# Fitting a minibinder to a phosphopantetheine attachment site

How can a helical binder cover greasy side chains when acids and serines lie right beside them? Burying nonpolar surface is favorable, but stripping water from a polar group is costly unless it finds a new partner. The phosphopantetheine attachment site from Microvirga poses this problem to an 80-residue minibinder.

Target sequence: MKSIFEANIARQVADLCKWISEDSITQIDANMSLTRDLGFDSMKLMQFFAGIEELYAGIALEEWFIAHSSGGRDTIGSVVRFVAGALPRAAAE

Starting binder: SNYTPEERADLRLLLDFMIKLVSEAEGRAGTLTKKGRKRYIRFLKVQQNALEKYFADDHSQAVIDTKARVKNLREQLEAM

Co-folded model of the target and the binder:
């Protein structure tokens, strides 16, 4: 069972992707790759990186993206896990 | 430094993506805002570091050319 923390991040990431894609995508799931499945070019990738930094101050995705770009590993799920791992967690569950 | 065949295939895909990204950035360089230039510069630095890390021993013309293109574009944008 995913935590409410991760579920909120997943929703925010998915909403950002839909916004960047101008709602051309009707279904987004964790296995979809930003470049392979969502078709992000460099401009859309930078919009995405900027949007994530606006939502979650201090989180830069450029190195994450390079590390995950081959083989379609740049998935929604991997972004969510990266962001969740990089955020300071509240002491409460 | 030695990569398995699977890792080499992944590195080839990574190089192809970086070539695509620098080509897109070259095409946009003349129309970027100041903020756009700063974001492209940051991404190009990350690409440059990745090329040095993952392709240090790769002396193919494709890698040599890509390293030069990334560096030259980054320097061009920094000078603007």
């Amino acid at each position: 069972m995913k935590s409410i923390f991760e579920a909120n991040i997943a929703r925010q990431v998915a909403d950002l992707c839909k916004w960047i894609s101008e709602d051309s995508i009707t279904q987004i799931d964790a296995n979809m790759s930003l470049t392979r499945d969502l078709g992000f070019d460099s401009m859309k990738l930078m919009q995405f990186f900027a949007g994530i930094e606006e939502l979650y101050a201090g989180i830069a995705l450029e190195e994450w993206f390079i590390a995950h770009s081959s083989g379609g590993r740049d998935t929604i799920g991997s972004v969510v896990r990266f962001v969740a791992g990089a955020l300071p967690r509240a002491a409460a569950e | 430094s030695n990569y398995t065949p699977e890792e080499r295939a992944d590195l080839r895909l990574l190089l192809d993506f970086m070539i695509k990204l620098v080509s897109e950035a070259e095409g946009r360089a003349g129309t970027l805002t100041k903020k756009g230039r700063k974001r492209y510069i940051r991404f190009l630095k990350v690409q440059q570091n990745a090329l040095e890390k993952y392709f240090a021993d790769d002396h193919s013309q494709a890698v040599i050319d890509t390293k030069a293109r990334v560096k030259n574009l980054r320097e061009q944008l920094e000078a603007m």

All structures and outcomes here are computed rather than measured. Each design is compared with the reference, the best binder so far, and a substitution is carried forward only when it gives a new reference.

## F43Y

Binder F43, on helix 2, rests against target F49, E62, F65 and I66. Predicted affinity after F43Y is greatly reduced. The variant cannot be placed reliably on the target, perhaps because the added hydroxyl is costly to bury among mostly nonpolar neighbors.

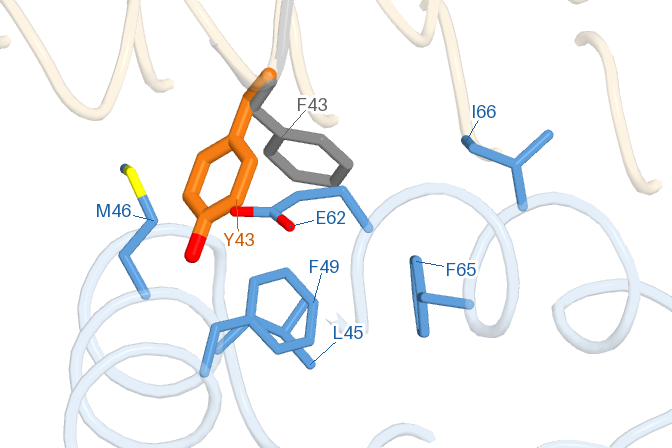
F43Y is laid onto the reference pose near target F49, E62, F65 and I66, with the old side chain gray, the new one orange and target residues blue. These views use one predicted model apiece and draw its polar contacts as dashes; the text counts only contacts that most of the models share.

## G36Q

Binder G36, on helix 2, makes no consistent contact with the target. With G36Q, modelled affinity rises, and this design becomes the reference. The glutamine reaches target M43, whose backbone also gains a hydrogen bond from binder Y40. The longer side chain probably covers surface that glycine leaves open.

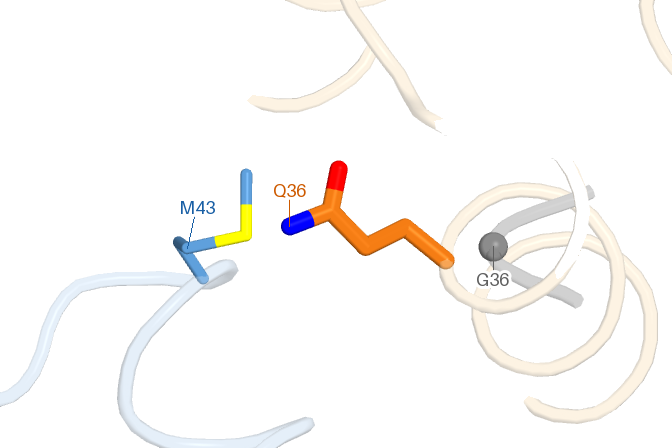
G36Q is shown beside target M43.

## L21K

On helix 1, binder L21 only grazes target S42, L45, F65 and I66. L21K makes for a far worse predicted binder. No dependable binding geometry emerges. Light as the leucine's contacts are, its surroundings may be too nonpolar for a charge.

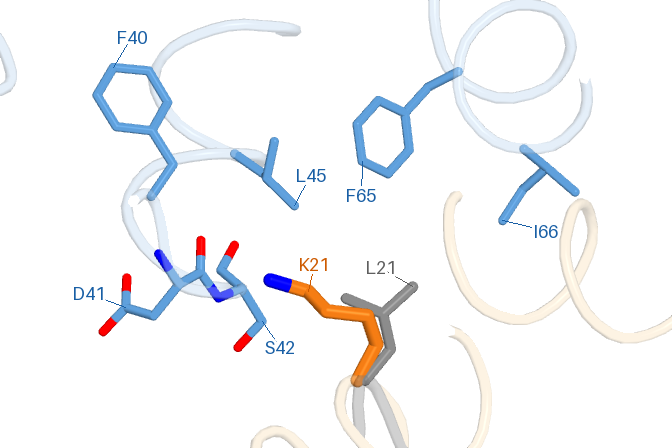
L21K is overlaid on the reference pose near target S42, L45, F65 and I66.

## R42V

Binder R42, on helix 2, forms salt bridges with target E53 and E62. If R42V is introduced, the target is expected to find the binder a much looser partner. Valine touches E62 but cannot pair with either acid, which likely explains the loss.

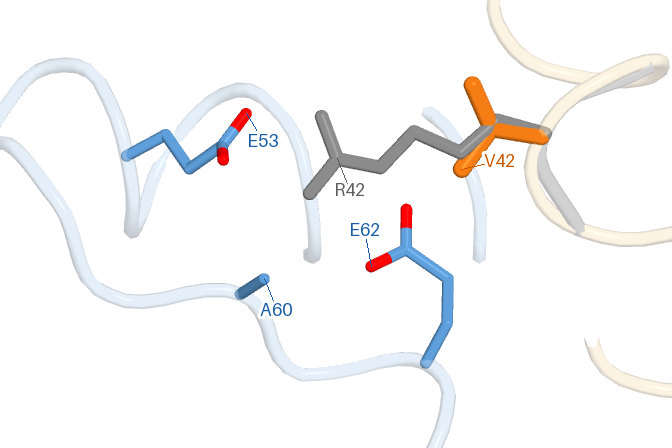
R42V appears with target E53, A60 and E62.

## L13D

Binder L13, on helix 1, brushes the target loop at S70 and G71. Computed affinity after L13D is improved, so it joins G36Q in the reference. Aspartate settles against S70. A small acid plausibly suits this polar loop, with target R36 nearby, better than leucine does.

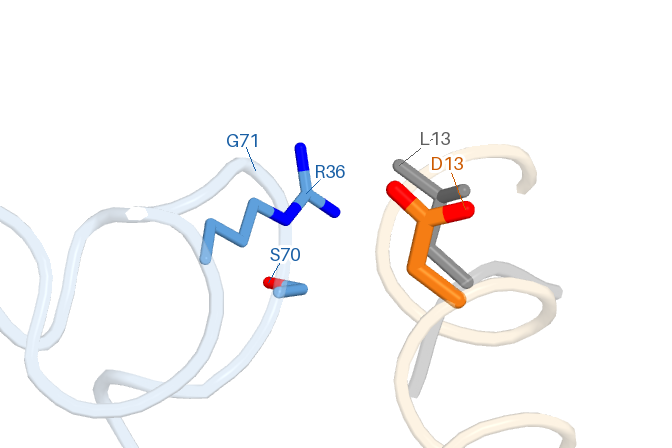
L13D is shown near target R36, S70 and G71.

## Y40F

Binder Y40, on helix 2, lies against target S42, M43 and M46, and hydrogen-bonds to S42 and the M43 backbone. With Y40F, predicted affinity falls. Phenylalanine keeps the packing but neither hydrogen bond, suggesting that a wholly nonpolar ring is a poorer match here.

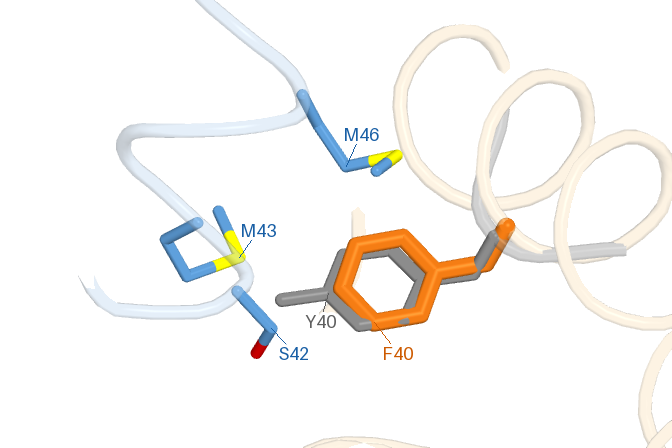
Y40F appears with target S42, M43 and M46.

## D13F

Binder D13 sits against target S70. D13F makes for a much worse binder in the prediction. The ring touches target S69 as well as S70, while binder Y40 loses its packing against target M43. The loop seems to disfavor hydrophobic bulk, even when it adds contact.

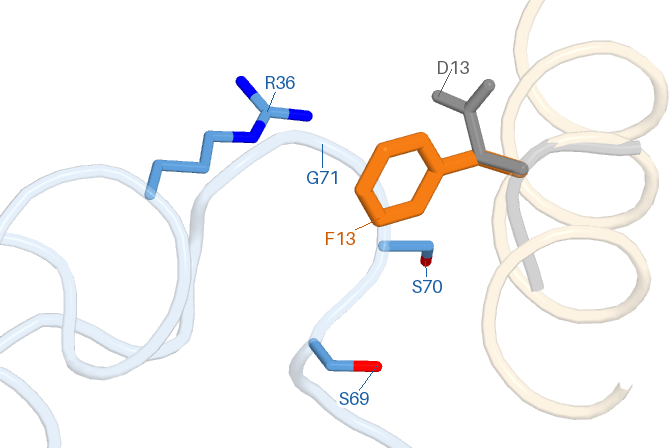
D13F is shown near target R36, S69, S70 and G71.

## Y40H

Binder Y40 both packs and hydrogen-bonds along the target helix bearing S42, M43 and M46. With Y40H built in, the target is predicted to find the binder about as tight a partner. Histidine keeps only the M46 contact. Binder L32 now meets target M43, and binder F17 leaves target S69. These contacts do not readily explain the tolerance, but tyrosine's hydrogen bonds appear dispensable here.

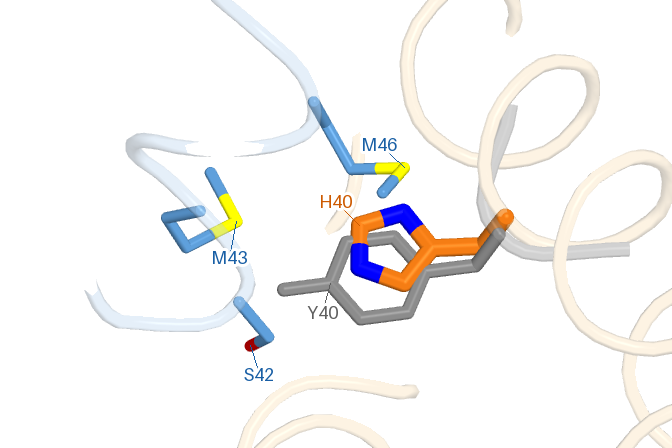
Y40H is drawn beside target S42, M43 and M46.

## V46K

Binder V46, on helix 2, touches target E62 and E63. Modelled affinity after V46K is essentially unchanged. Lysine keeps both contacts and forms a salt bridge with E63. Binder D10 also pairs with target R73, and binder E24 gains a hydrogen bond to target S42. The cost of desolvating these groups may cancel the benefit.

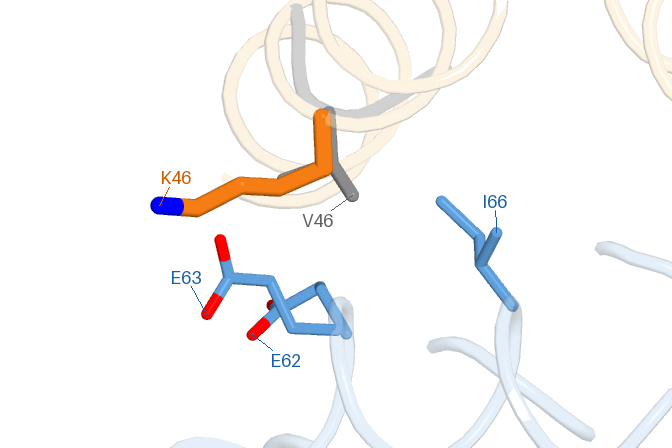
V46K appears with target E62, E63 and I66.

## R42N

Binder R42 pairs with target E53 and E62. With R42N, computed affinity drops. Asparagine offers only a hydrogen bond to E62, and although binder D10 and E24 gain the same contacts as with V46K, they do not compensate. Together with R42V, this points to a need for positive charge and reach.

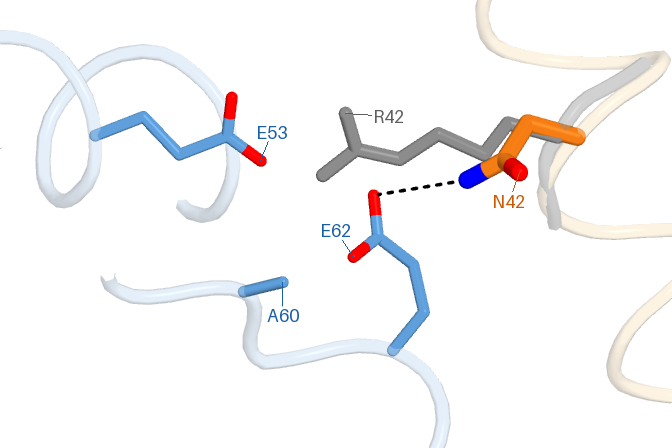
R42N is shown near target E53, A60 and E62.

## Y40W

Binder Y40 fits against target S42, M43 and M46. Y40W makes for a weaker predicted binder. Tryptophan touches S42 and M46 without tyrosine's hydrogen bonds. Despite some gains elsewhere, binder R28 loses its salt bridge to target D41, and binder Q36 and F17 part from target M43 and S69, respectively. The larger ring probably displaces its neighbors.

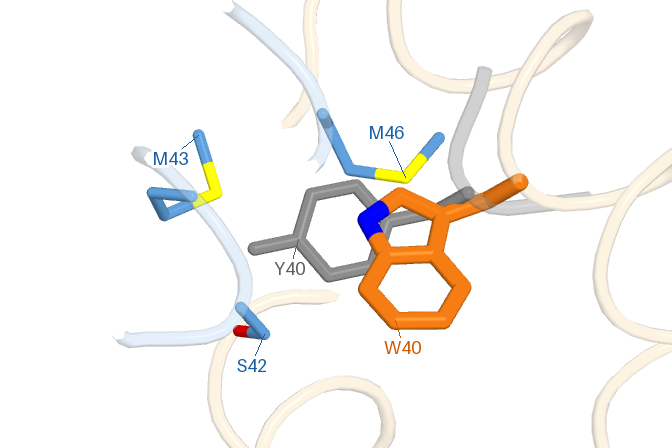
Y40W is drawn with target S42, M43 and M46.

## L21F

In the current reference, binder L21 rests on target S42. If L21F is introduced, the target is expected to find the binder a far tighter partner. The reference becomes L13D/L21F/G36Q.

Phenylalanine keeps S42 and reaches target M46, likely filling space that leucine leaves empty. Farther along the helix, binder D10 gains a backbone hydrogen bond to target S70 and a salt bridge with target R73, while binder D13 hydrogen-bonds to the target G71 backbone. Binder F17 leaves target T35 and S69. Helix 1 as a whole may be seated better.

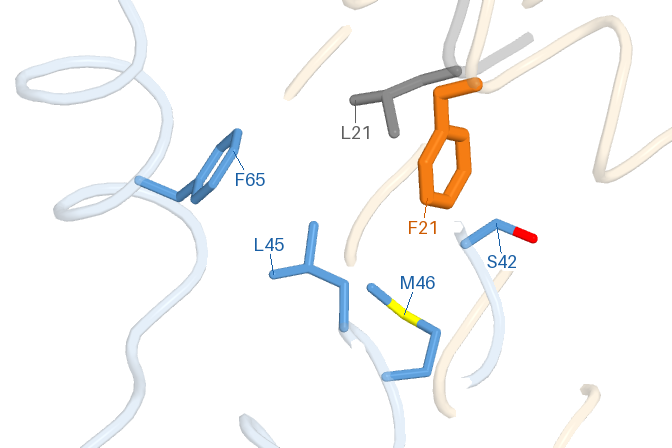
L21F is shown among target S42, L45, M46 and F65.

## E24K

Binder E24, on helix 1, hydrogen-bonds to the backbone of target S42. Predicted affinity after E24K is reduced. Lysine scarcely reaches S42, and binder R28, Q36 and R39 lose interactions with target D41, M43 and F49, respectively, although binder V46 gains target I66. Glutamate probably accepts a hydrogen bond from the backbone amide, which a lysine side chain cannot do.

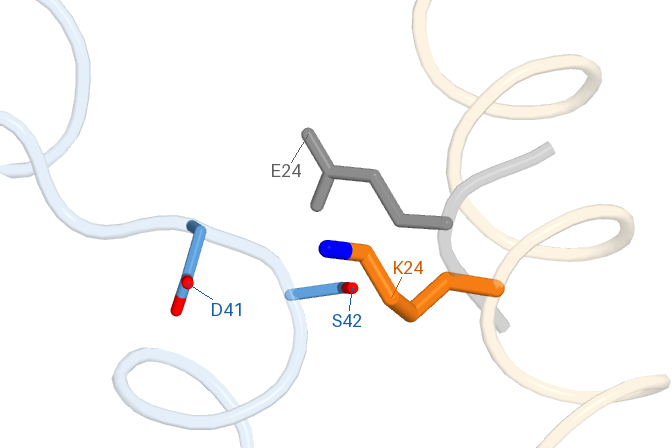
E24K appears beside target D41 and S42.

## L14K

Binder L14, on helix 1, leans on target I66. With L14K, modelled affinity stays about where it was. Lysine hydrogen-bonds to the backbone of target I66 and A67, and binder F17 picks up I66. However, binder D10 loses target S70 and binder F43 loses target F65, so gains and losses may balance.

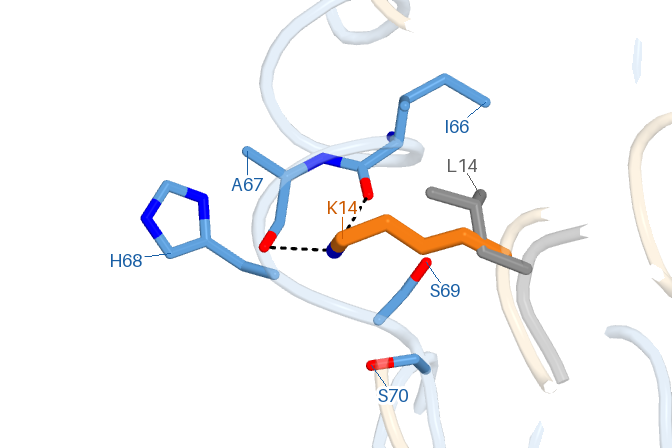
L14K is shown along target residues I66 to S70.

## F43V

Binder F43 now nestles among target M46, F49, E62, F65 and I66. F43V makes for a far poorer binder by computation. No trustworthy complex is obtained. Valine is presumably too short to fill the pocket, which, given F43Y, seems to need a side chain both large and nonpolar.

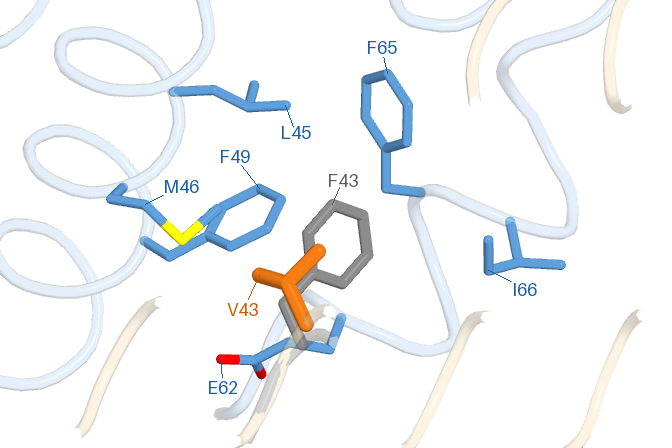
F43V is laid onto the reference pose among target M46, F49, E62, F65 and I66.

## R28Y

Binder R28, on helix 1, forms a salt bridge with target D41 and touches target M43. Given R28Y, the target is predicted to find the binder a similarly tight partner. Tyrosine lies against both residues and hydrogen-bonds to D41, so a neutral donor can apparently stand in for the charge.

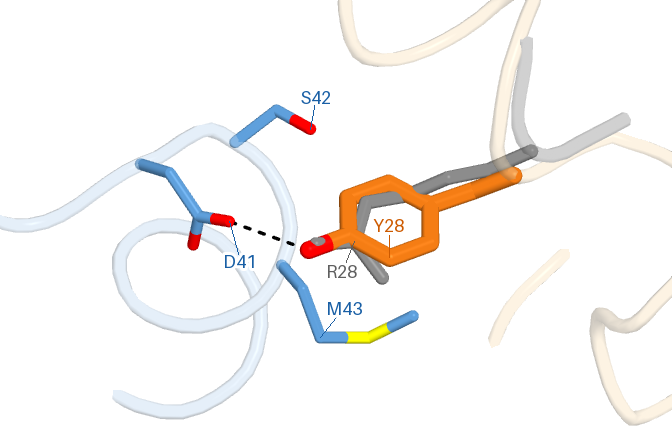
R28Y appears with target D41, S42 and M43.

## F17N

Binder F17, on helix 1, contacts target L45 and F65. Computed affinity after F17N is about the same. Asparagine instead hydrogen-bonds to the side chain and backbone of target S69, which may repay the lost packing.

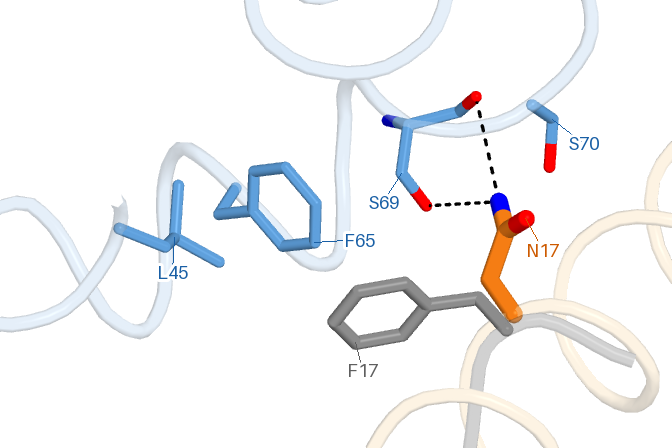
F17N is shown near target L45, F65, S69 and S70.

## F17M

The ring of binder F17 lies against target L45 and F65. With F17M, predicted affinity holds roughly steady. Methionine touches target F65 and S69, while binder V46 and A50 gain contact with target I66. Position 17 seems to straddle nonpolar and polar surface, leaving room for different chemistries.

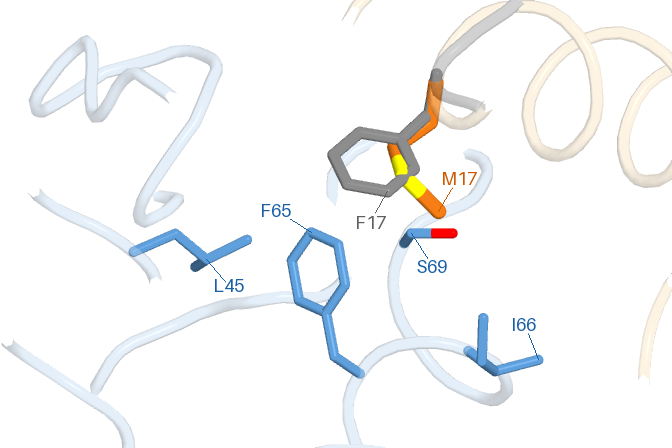
F17M is drawn with target L45, F65, I66 and S69.

## What this target wants from a binder

The best design overall is L13D/L21F/G36Q. Its interface is modelled with confidence, and it is predicted to bind far better than the start.

Final binder: SNYTPEERADLRDLLDFMIKFVSEAEGRAGTLTKKQRKRYIRFLKVQQNALEKYFADDHSQAVIDTKARVKNLREQLEAM

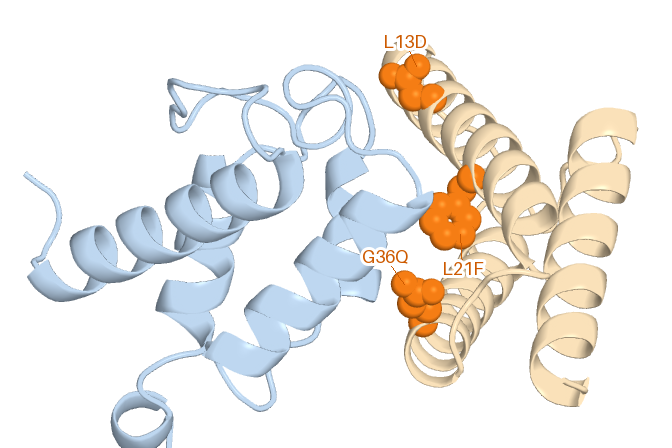
The whole final complex shows the target in pale blue and the binder in pale orange, with the L13D/L21F/G36Q side chains as orange spheres.

The predictions favor a nonpolar aromatic center, with binder F43 in the pocket around target F49, F65 and I66, and binder F21 over target S42 and M46. They strongly disfavor an added hydroxyl or a short side chain at 43, and lysine at 21.

Around that center, they favor matched polar groups: binder R42 between target E53 and E62, binder E24 at the target S42 backbone, and binder D13 against the target's S70 loop, with binder Q36 covering target M43. Binder position 40 does best with a single ring bearing a polar group, tyrosine or histidine. The choices to avoid are short neutral residues at 42, charge reversal at 24, hydrophobic bulk at 13, and phenylalanine or tryptophan at 40.

Binder positions 14, 17, 28 and 46 tolerate the substitutions tried, but new hydrogen bonds or salt bridges there bring no clear predicted gain.